The target was an AAA family ATPase from Gammaproteobacteria.

Target sequence: MKTAFLTVLFNDVWYMMDSEMACKRRYTDLTMIIRPDFRELPLYDFILEFKYLKLTEVKLSGAEVKKLSLKKLKALEPVKEKLAEAKQQLLDYQTCLEEECHEVLKLQLISVVAVGFDRVVWQKVLKQ

Starting nanobody sequence: QVQLQESGGGLEQAGDSLRLSCAASGLTDGFLVDGWFRQAPGKEREFVAYIFADDGSTYYTNSVKGRFTISRDNAKNTVYLQMNSLKPEDTAVYYCARFVIYFSPRGARPELYWGQGTQVTVSS

Structure prediction before any mutation:
């Protein structure tokens, strides 16, 4: 659980970062929004959803998970399921933001799945 | 820490071609977007092109679409900008940029890295 993990230094950078940002009772784990005074730049806003899998849920040891390539990790069925779950939540959140914002946002949605303590996989969510 | 070094700039005539290179060094695990920006004298730095390392998708500003091509060589950790049909308005210092999101089980840390720039001058 990530409750107050943001170390916000970003006054001089292009992004504001916020955790557990709400849109009509929908939540995302991390939102990176380009600062208003930099909006003219064709930079992306980023929305991330995090999922966690215990090693027992993938039925592998920590050593085995550490040896797998990212491609093989993403192919594990529990990981694919979590990536799909995060994808749907991100798409729902995107729809909510576009309705509420009245503003065209360049959004990049990223699903993130942690496997145990040592491996993290991520996947860009493509619109359909 | 990522360090970026541009090369390939120079003086060209309108209609000519030029290829810029950006060699990256340092750790690069994470969500990676490489890009090119340019800054003409007296103007703000403007976006030229992006490429996503994960799937190779690309985006271009309108004024260069169809003339410029961004590409990435993963084995060399190098990003290229092929500039064809150069125009005097393309004259600028071109900067390579790398945007990285480093993921951990507890969150994400975005970083933005810049090269030092390479001059491109296009004469009519």

All structures and binding outcomes here are computational predictions that have not been tested by experiment.

## Step 1: I101R

The CDR3 mutation I101R was expected to reduce affinity. Isoleucine had rested against target M32 and F46, whereas the arginine variant could not be placed reliably. A charged side chain probably suited this nonpolar patch poorly, and the starting sequence remained the working design.

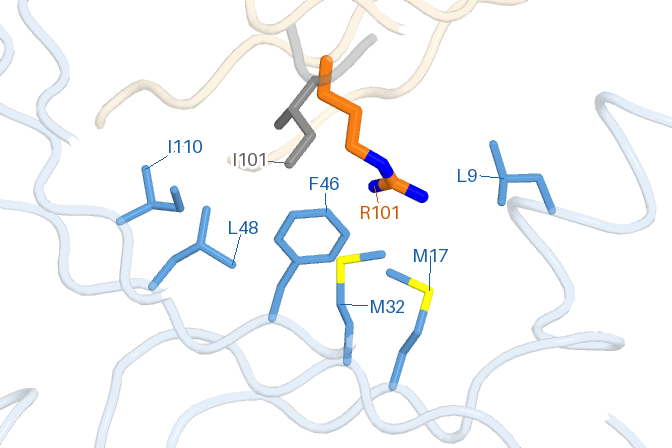
I101R is shown with the old side chain in gray, the new one in orange and target residues, including M32 and F46, in blue. Dashes in these pictures mark polar contacts in a single prediction; some don't hold up in repeat predictions, and the text doesn't count them.

## Step 2: F103G

With F103G in CDR3, the nanobody was predicted to bind more weakly. The phenylalanine ring had contacted target L48, I110, V112 and W122. Glycine gave no dependable binding geometry, plausibly because it left this hydrophobic surface unfilled, so F103 stayed.

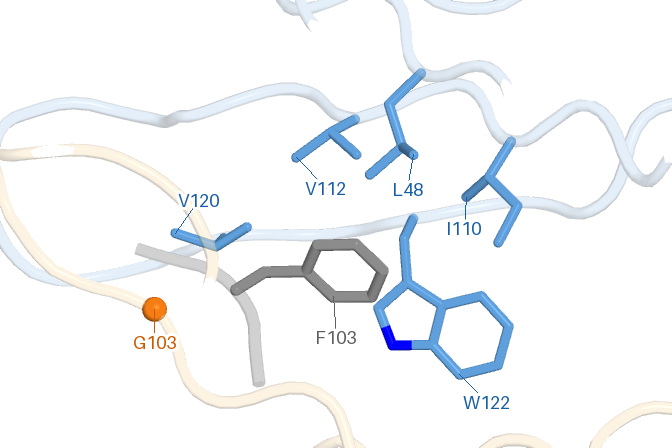
F103G is overlaid on the earlier pose beside target L48, I110, V112 and W122.

## Step 3: D54E

D54E in CDR2 left predicted affinity about the same and was not kept. Aspartate had touched target W122 and formed a salt bridge with K124. The longer glutamate paired with target K74 instead, while lying against K124 and hydrogen bonding to its backbone, apparently an even trade.

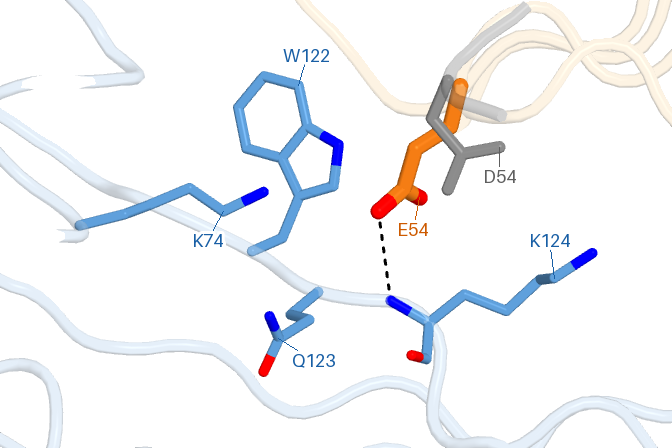
D54E is shown with target K74, W122 and K124.

## Step 4: G30S

G30S in CDR1 was expected to make little difference to affinity. Both residues only grazed target W122. Elsewhere, binder D29 gained a salt bridge with target R119, while binder Y59 lost contact with target Y44. These changes may have offset each other, and the working design kept glycine.

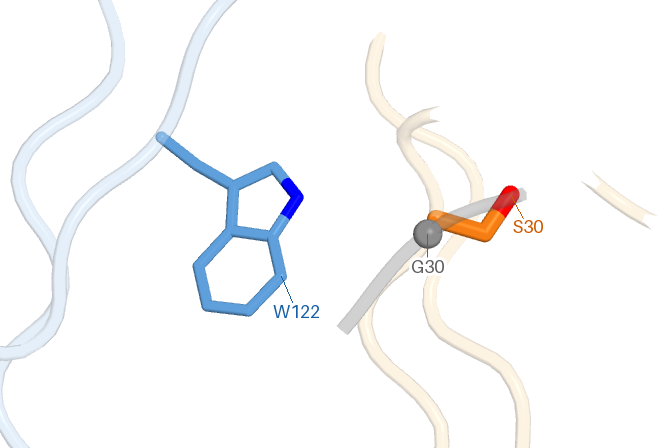
G30S is shown beside target W122.

## Step 5: D55L

The CDR2 variant D55L was predicted to bind far more weakly and was discarded. Aspartate had formed a salt bridge with target K124, which leucine cannot do. That loss may have contributed, but the variant's placement was too uncertain to establish a cause.

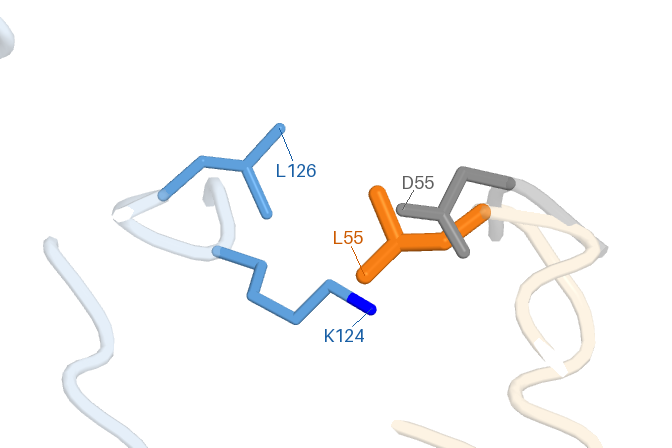
D55L is overlaid on the earlier pose near target K124 and L126.

## Step 6: A108I

A108I in CDR3 was expected to reduce affinity, so alanine stayed. It had lightly touched target M17, L30, L48 and F50, and no convincing complex emerged with isoleucine. Although these neighbors were hydrophobic, there may have been too little room for a larger, branched side chain.

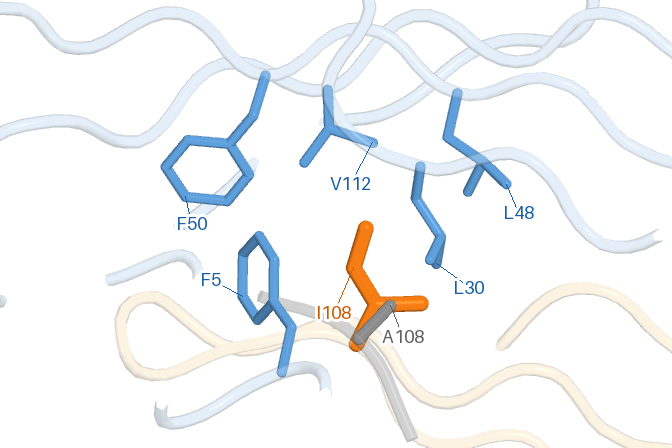
A108I is shown with target L30, L48 and F50.

## Step 7: P105V

After P105V in CDR3, predicted binding was essentially unchanged. Proline had contacted target A114 and V120, while valine contacted A114 and F117. One small nonpolar residue seemed to serve as well as the other, and proline was retained.

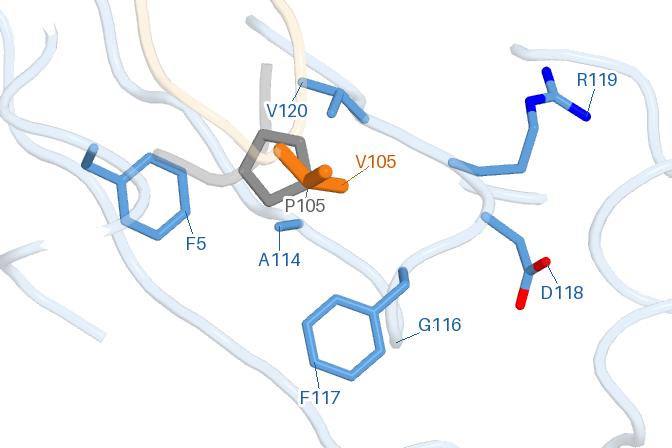
P105V is shown with target A114, F117 and V120.

## Step 8: S57A

S57A in CDR2 was predicted to be neutral for affinity and was not adopted. Serine had only brushed target K124, and alanine made no consistent contact. The nanobody shifted, bringing its F31 against target Q108, but the serine hydroxyl appeared to matter little.

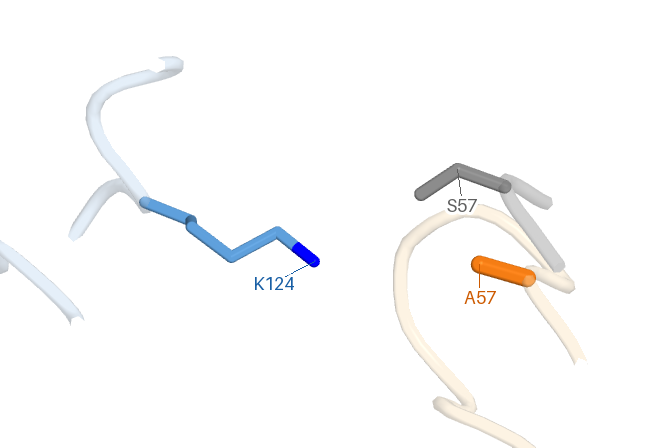
S57A is shown near target K124.

## Step 9: F103Y

F103Y in CDR3 was expected to reduce affinity sharply. Tyrosine added only a hydroxyl to the ring that had nestled among target L48, I110, V112 and W122, yet the variant had no reliable placement. Together with the glycine result, this suggested a site needing nonpolar bulk without a polar tip. Phenylalanine stayed.

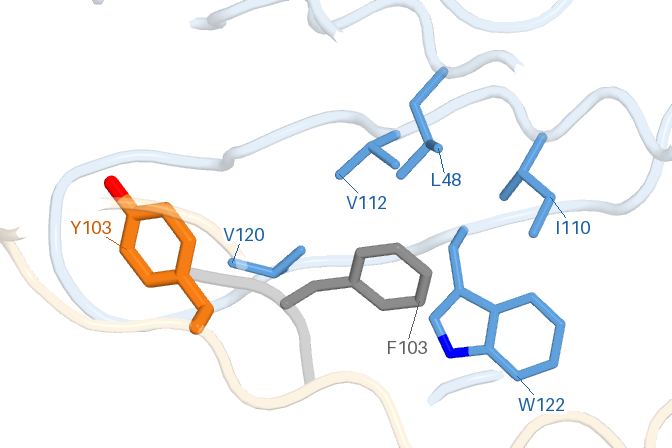
F103Y is overlaid on the earlier pose among target L48, I110, V112 and W122.

## Step 10: G107W

With G107W in CDR3, the nanobody was predicted to bind more tightly and became the working design. Glycine had grazed target F50, and tryptophan lightly touched both V8 and F50. The large ring may have covered more nonpolar surface, though such faint contacts did not fully explain the gain.

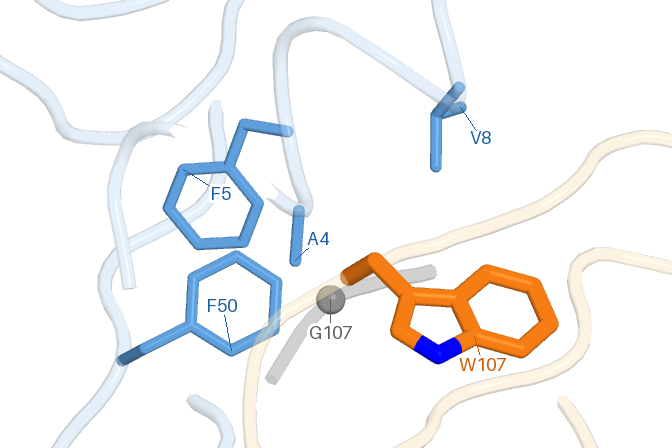
G107W is shown with target V8 and F50.

## Step 11: F31Y

F31Y in CDR1 was expected to enhance affinity and was carried forward. Tyrosine preserved the ring's contacts with target F46, I110 and W122, though not with K124. Binder D29 also gained a backbone hydrogen bond to target W122, so the benefit may have come from how the loop settled.

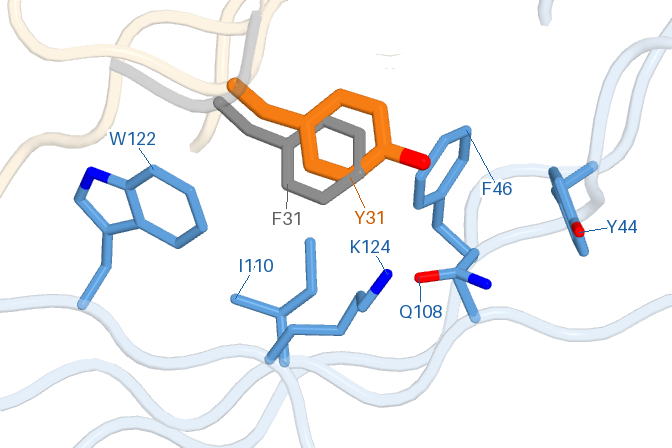
F31Y is shown with target F46, I110, W122 and K124.

## Step 12: V33I, F52E and L112I

Together, V33I in CDR1, F52E in CDR2 and L112I in CDR3 were predicted to tighten binding, and all three entered the working design. Binder I33 reached target Y44, where valine had made no stable contact. Binder E52 preserved phenylalanine's packing against target Y44, adding a hydrogen bond to it and a salt bridge with K124.

Binder I112 lay against target W14 as leucine had, and binder Y50 gained a hydrogen bond to target K106. The added packing and polar pairing plausibly helped, but no single mutation could be credited.

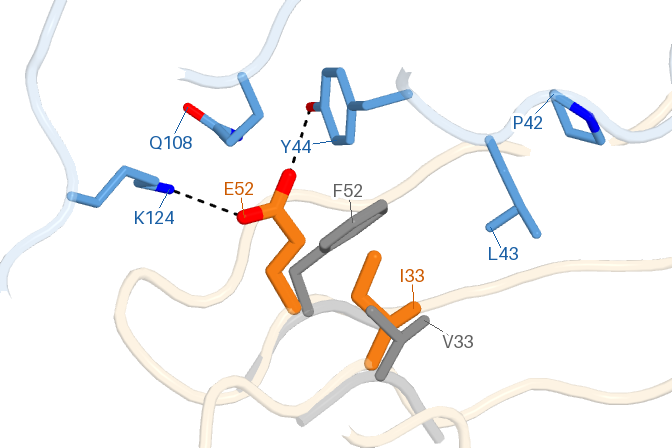
F52E and V33I are shown with target Y44 and K124.

## Step 13: Y31T

The CDR1 mutation Y31T was expected to reduce affinity greatly and was rejected. In the working design, tyrosine had contacted target F46, I110 and W122 and hydrogen bonded to Q108. Threonine yielded no trustworthy complex, probably because it was too short to replace the ring.

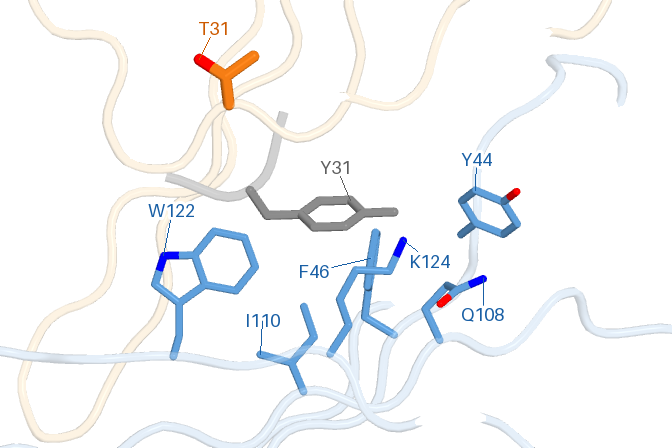
Y31T is shown with target F46, Q108, I110 and W122.

## Step 14: I112N

I112N in CDR3 had no clear effect on predicted affinity. Asparagine lay against target W14 just as isoleucine had, suggesting that this contact did not demand a hydrophobic side chain. The working design kept isoleucine.

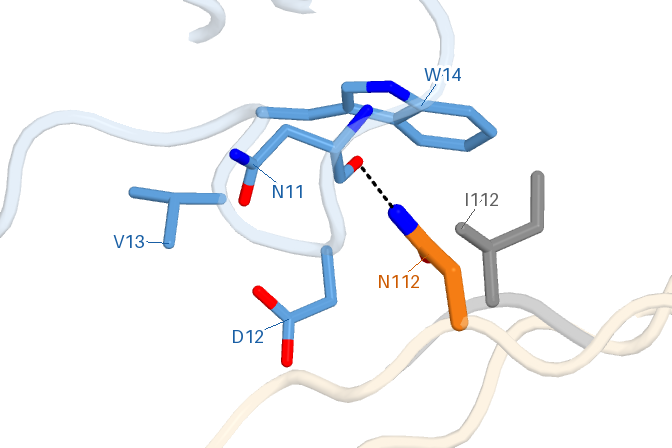
I112N is shown beside target W14.

## Step 15: D55Y

With D55Y in CDR2, the nanobody was predicted to bind about as tightly as before, and aspartate stayed. Tyrosine gave up the salt bridge with target K124 but packed against W122, K124 and L126 and hydrogen bonded to the K124 backbone. Binder Y50 lost its hydrogen bond to target K106, and binder E52 its hydrogen bond and packing with target Y44.

Charge at position 55 therefore appeared dispensable in this background. Tyrosine's new contacts may have compensated in a way that leucine could not in the starting design.

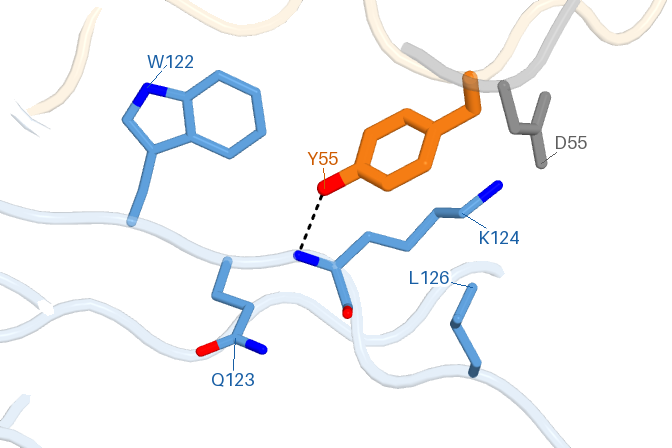
D55Y is shown with target W122, K124 and L126.

## Step 16: Y31F

The CDR1 reversion Y31F was expected to leave affinity much the same and was not kept. Phenylalanine lost the hydrogen bond to target Q108, retained contact with F46, I110 and W122, and added K124. Binder P110 also met target D12. Set beside Y31T, this suggested that the ring mattered more than the hydroxyl.

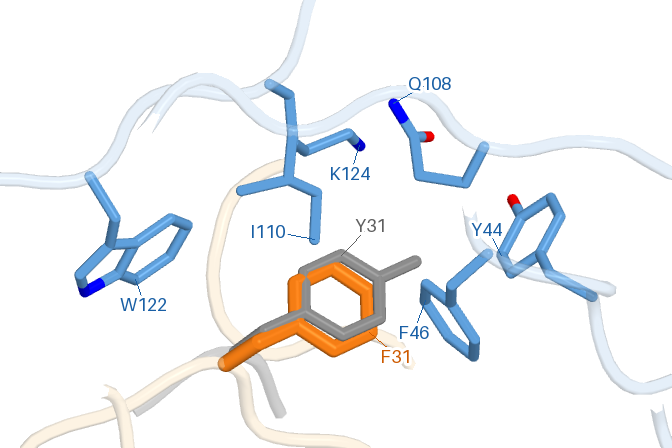
Y31F is shown with target F46, Q108, I110 and W122.

## Step 17: G30S

Made again on the current working design, G30S in CDR1 was expected to enhance affinity and was adopted. Serine, like glycine, only skimmed target W122, and binder D29 again gained a salt bridge with target R119. Unlike in step 4, no contact was lost, which may explain why the same mutation fared differently.

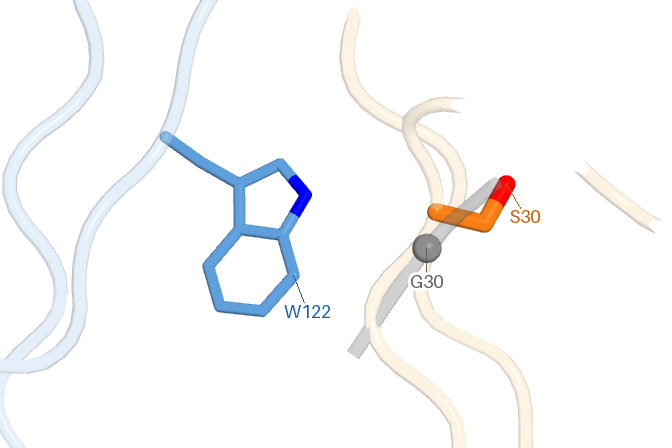
G30S is shown next to target W122.

## Step 18: Y31F

Repeating Y31F with binder S30 in place left predicted affinity about level, so tyrosine remained. Both rings contacted target F46, I110, W122 and K124, while binder P110 lost contact with target Y15. The contacts did not explain why tyrosine's advantage in step 11 was no longer evident.

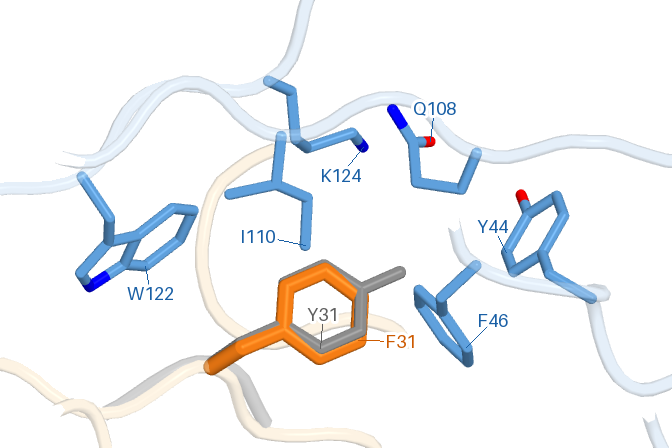
Y31F is shown with target F46, I110, W122 and K124.

## What the predictions favored

The best design, from step 17, carried G30S, F31Y, V33I, F52E, G107W and L112I. It was predicted to bind far more tightly than the starting nanobody, with a confidently modeled interface.

Final sequence: QVQLQESGGGLEQAGDSLRLSCAASGLTDSYLIDGWFRQAPGKEREFVAYIEADDGSTYYTNSVKGRFTISRDNAKNTVYLQMNSLKPEDTAVYYCARFVIYFSPRWARPEIYWGQGTQVTVSS

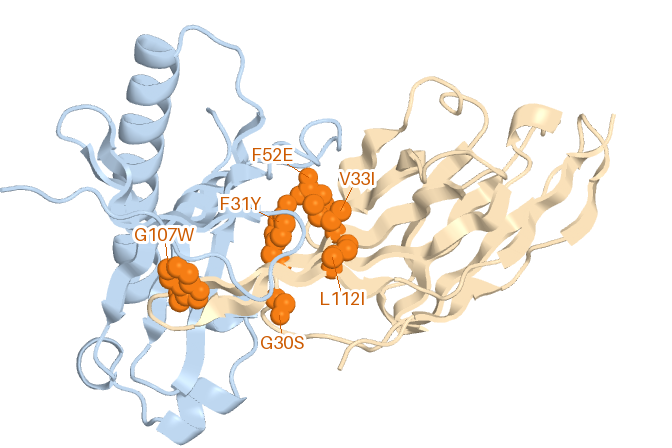
The whole final complex is shown with the target in pale blue, the binder in pale orange and the side chains that differ from the start as orange spheres.

The predictions favored a hydrophobic core against the target's strands. Binder position 31 called for an aromatic ring against target F46, I110 and W122, and position 103 for phenylalanine against target L48, I110, V112 and W122. The binder's nonpolar I101 and small A108 suited the neighboring surface, and its W107 ultimately lay against target M17 and L30.

Around this core, the favored design paired acidic residues with the target's basic ones: binder D29 with R119, and binder E52, D54 and D55 with K124. Binder I33, F37, F47, Y50 and Y59 covered the target loop from L41 to Y44. Binder positions 54, 57, 105 and 112 tolerated the replacements tried.

The predictions argued against arginine at binder position 101, glycine or tyrosine at 103, isoleucine at 108, threonine at 31 and leucine at 55. They favored preserving the close nonpolar fit of the core while adding contacts around its edge.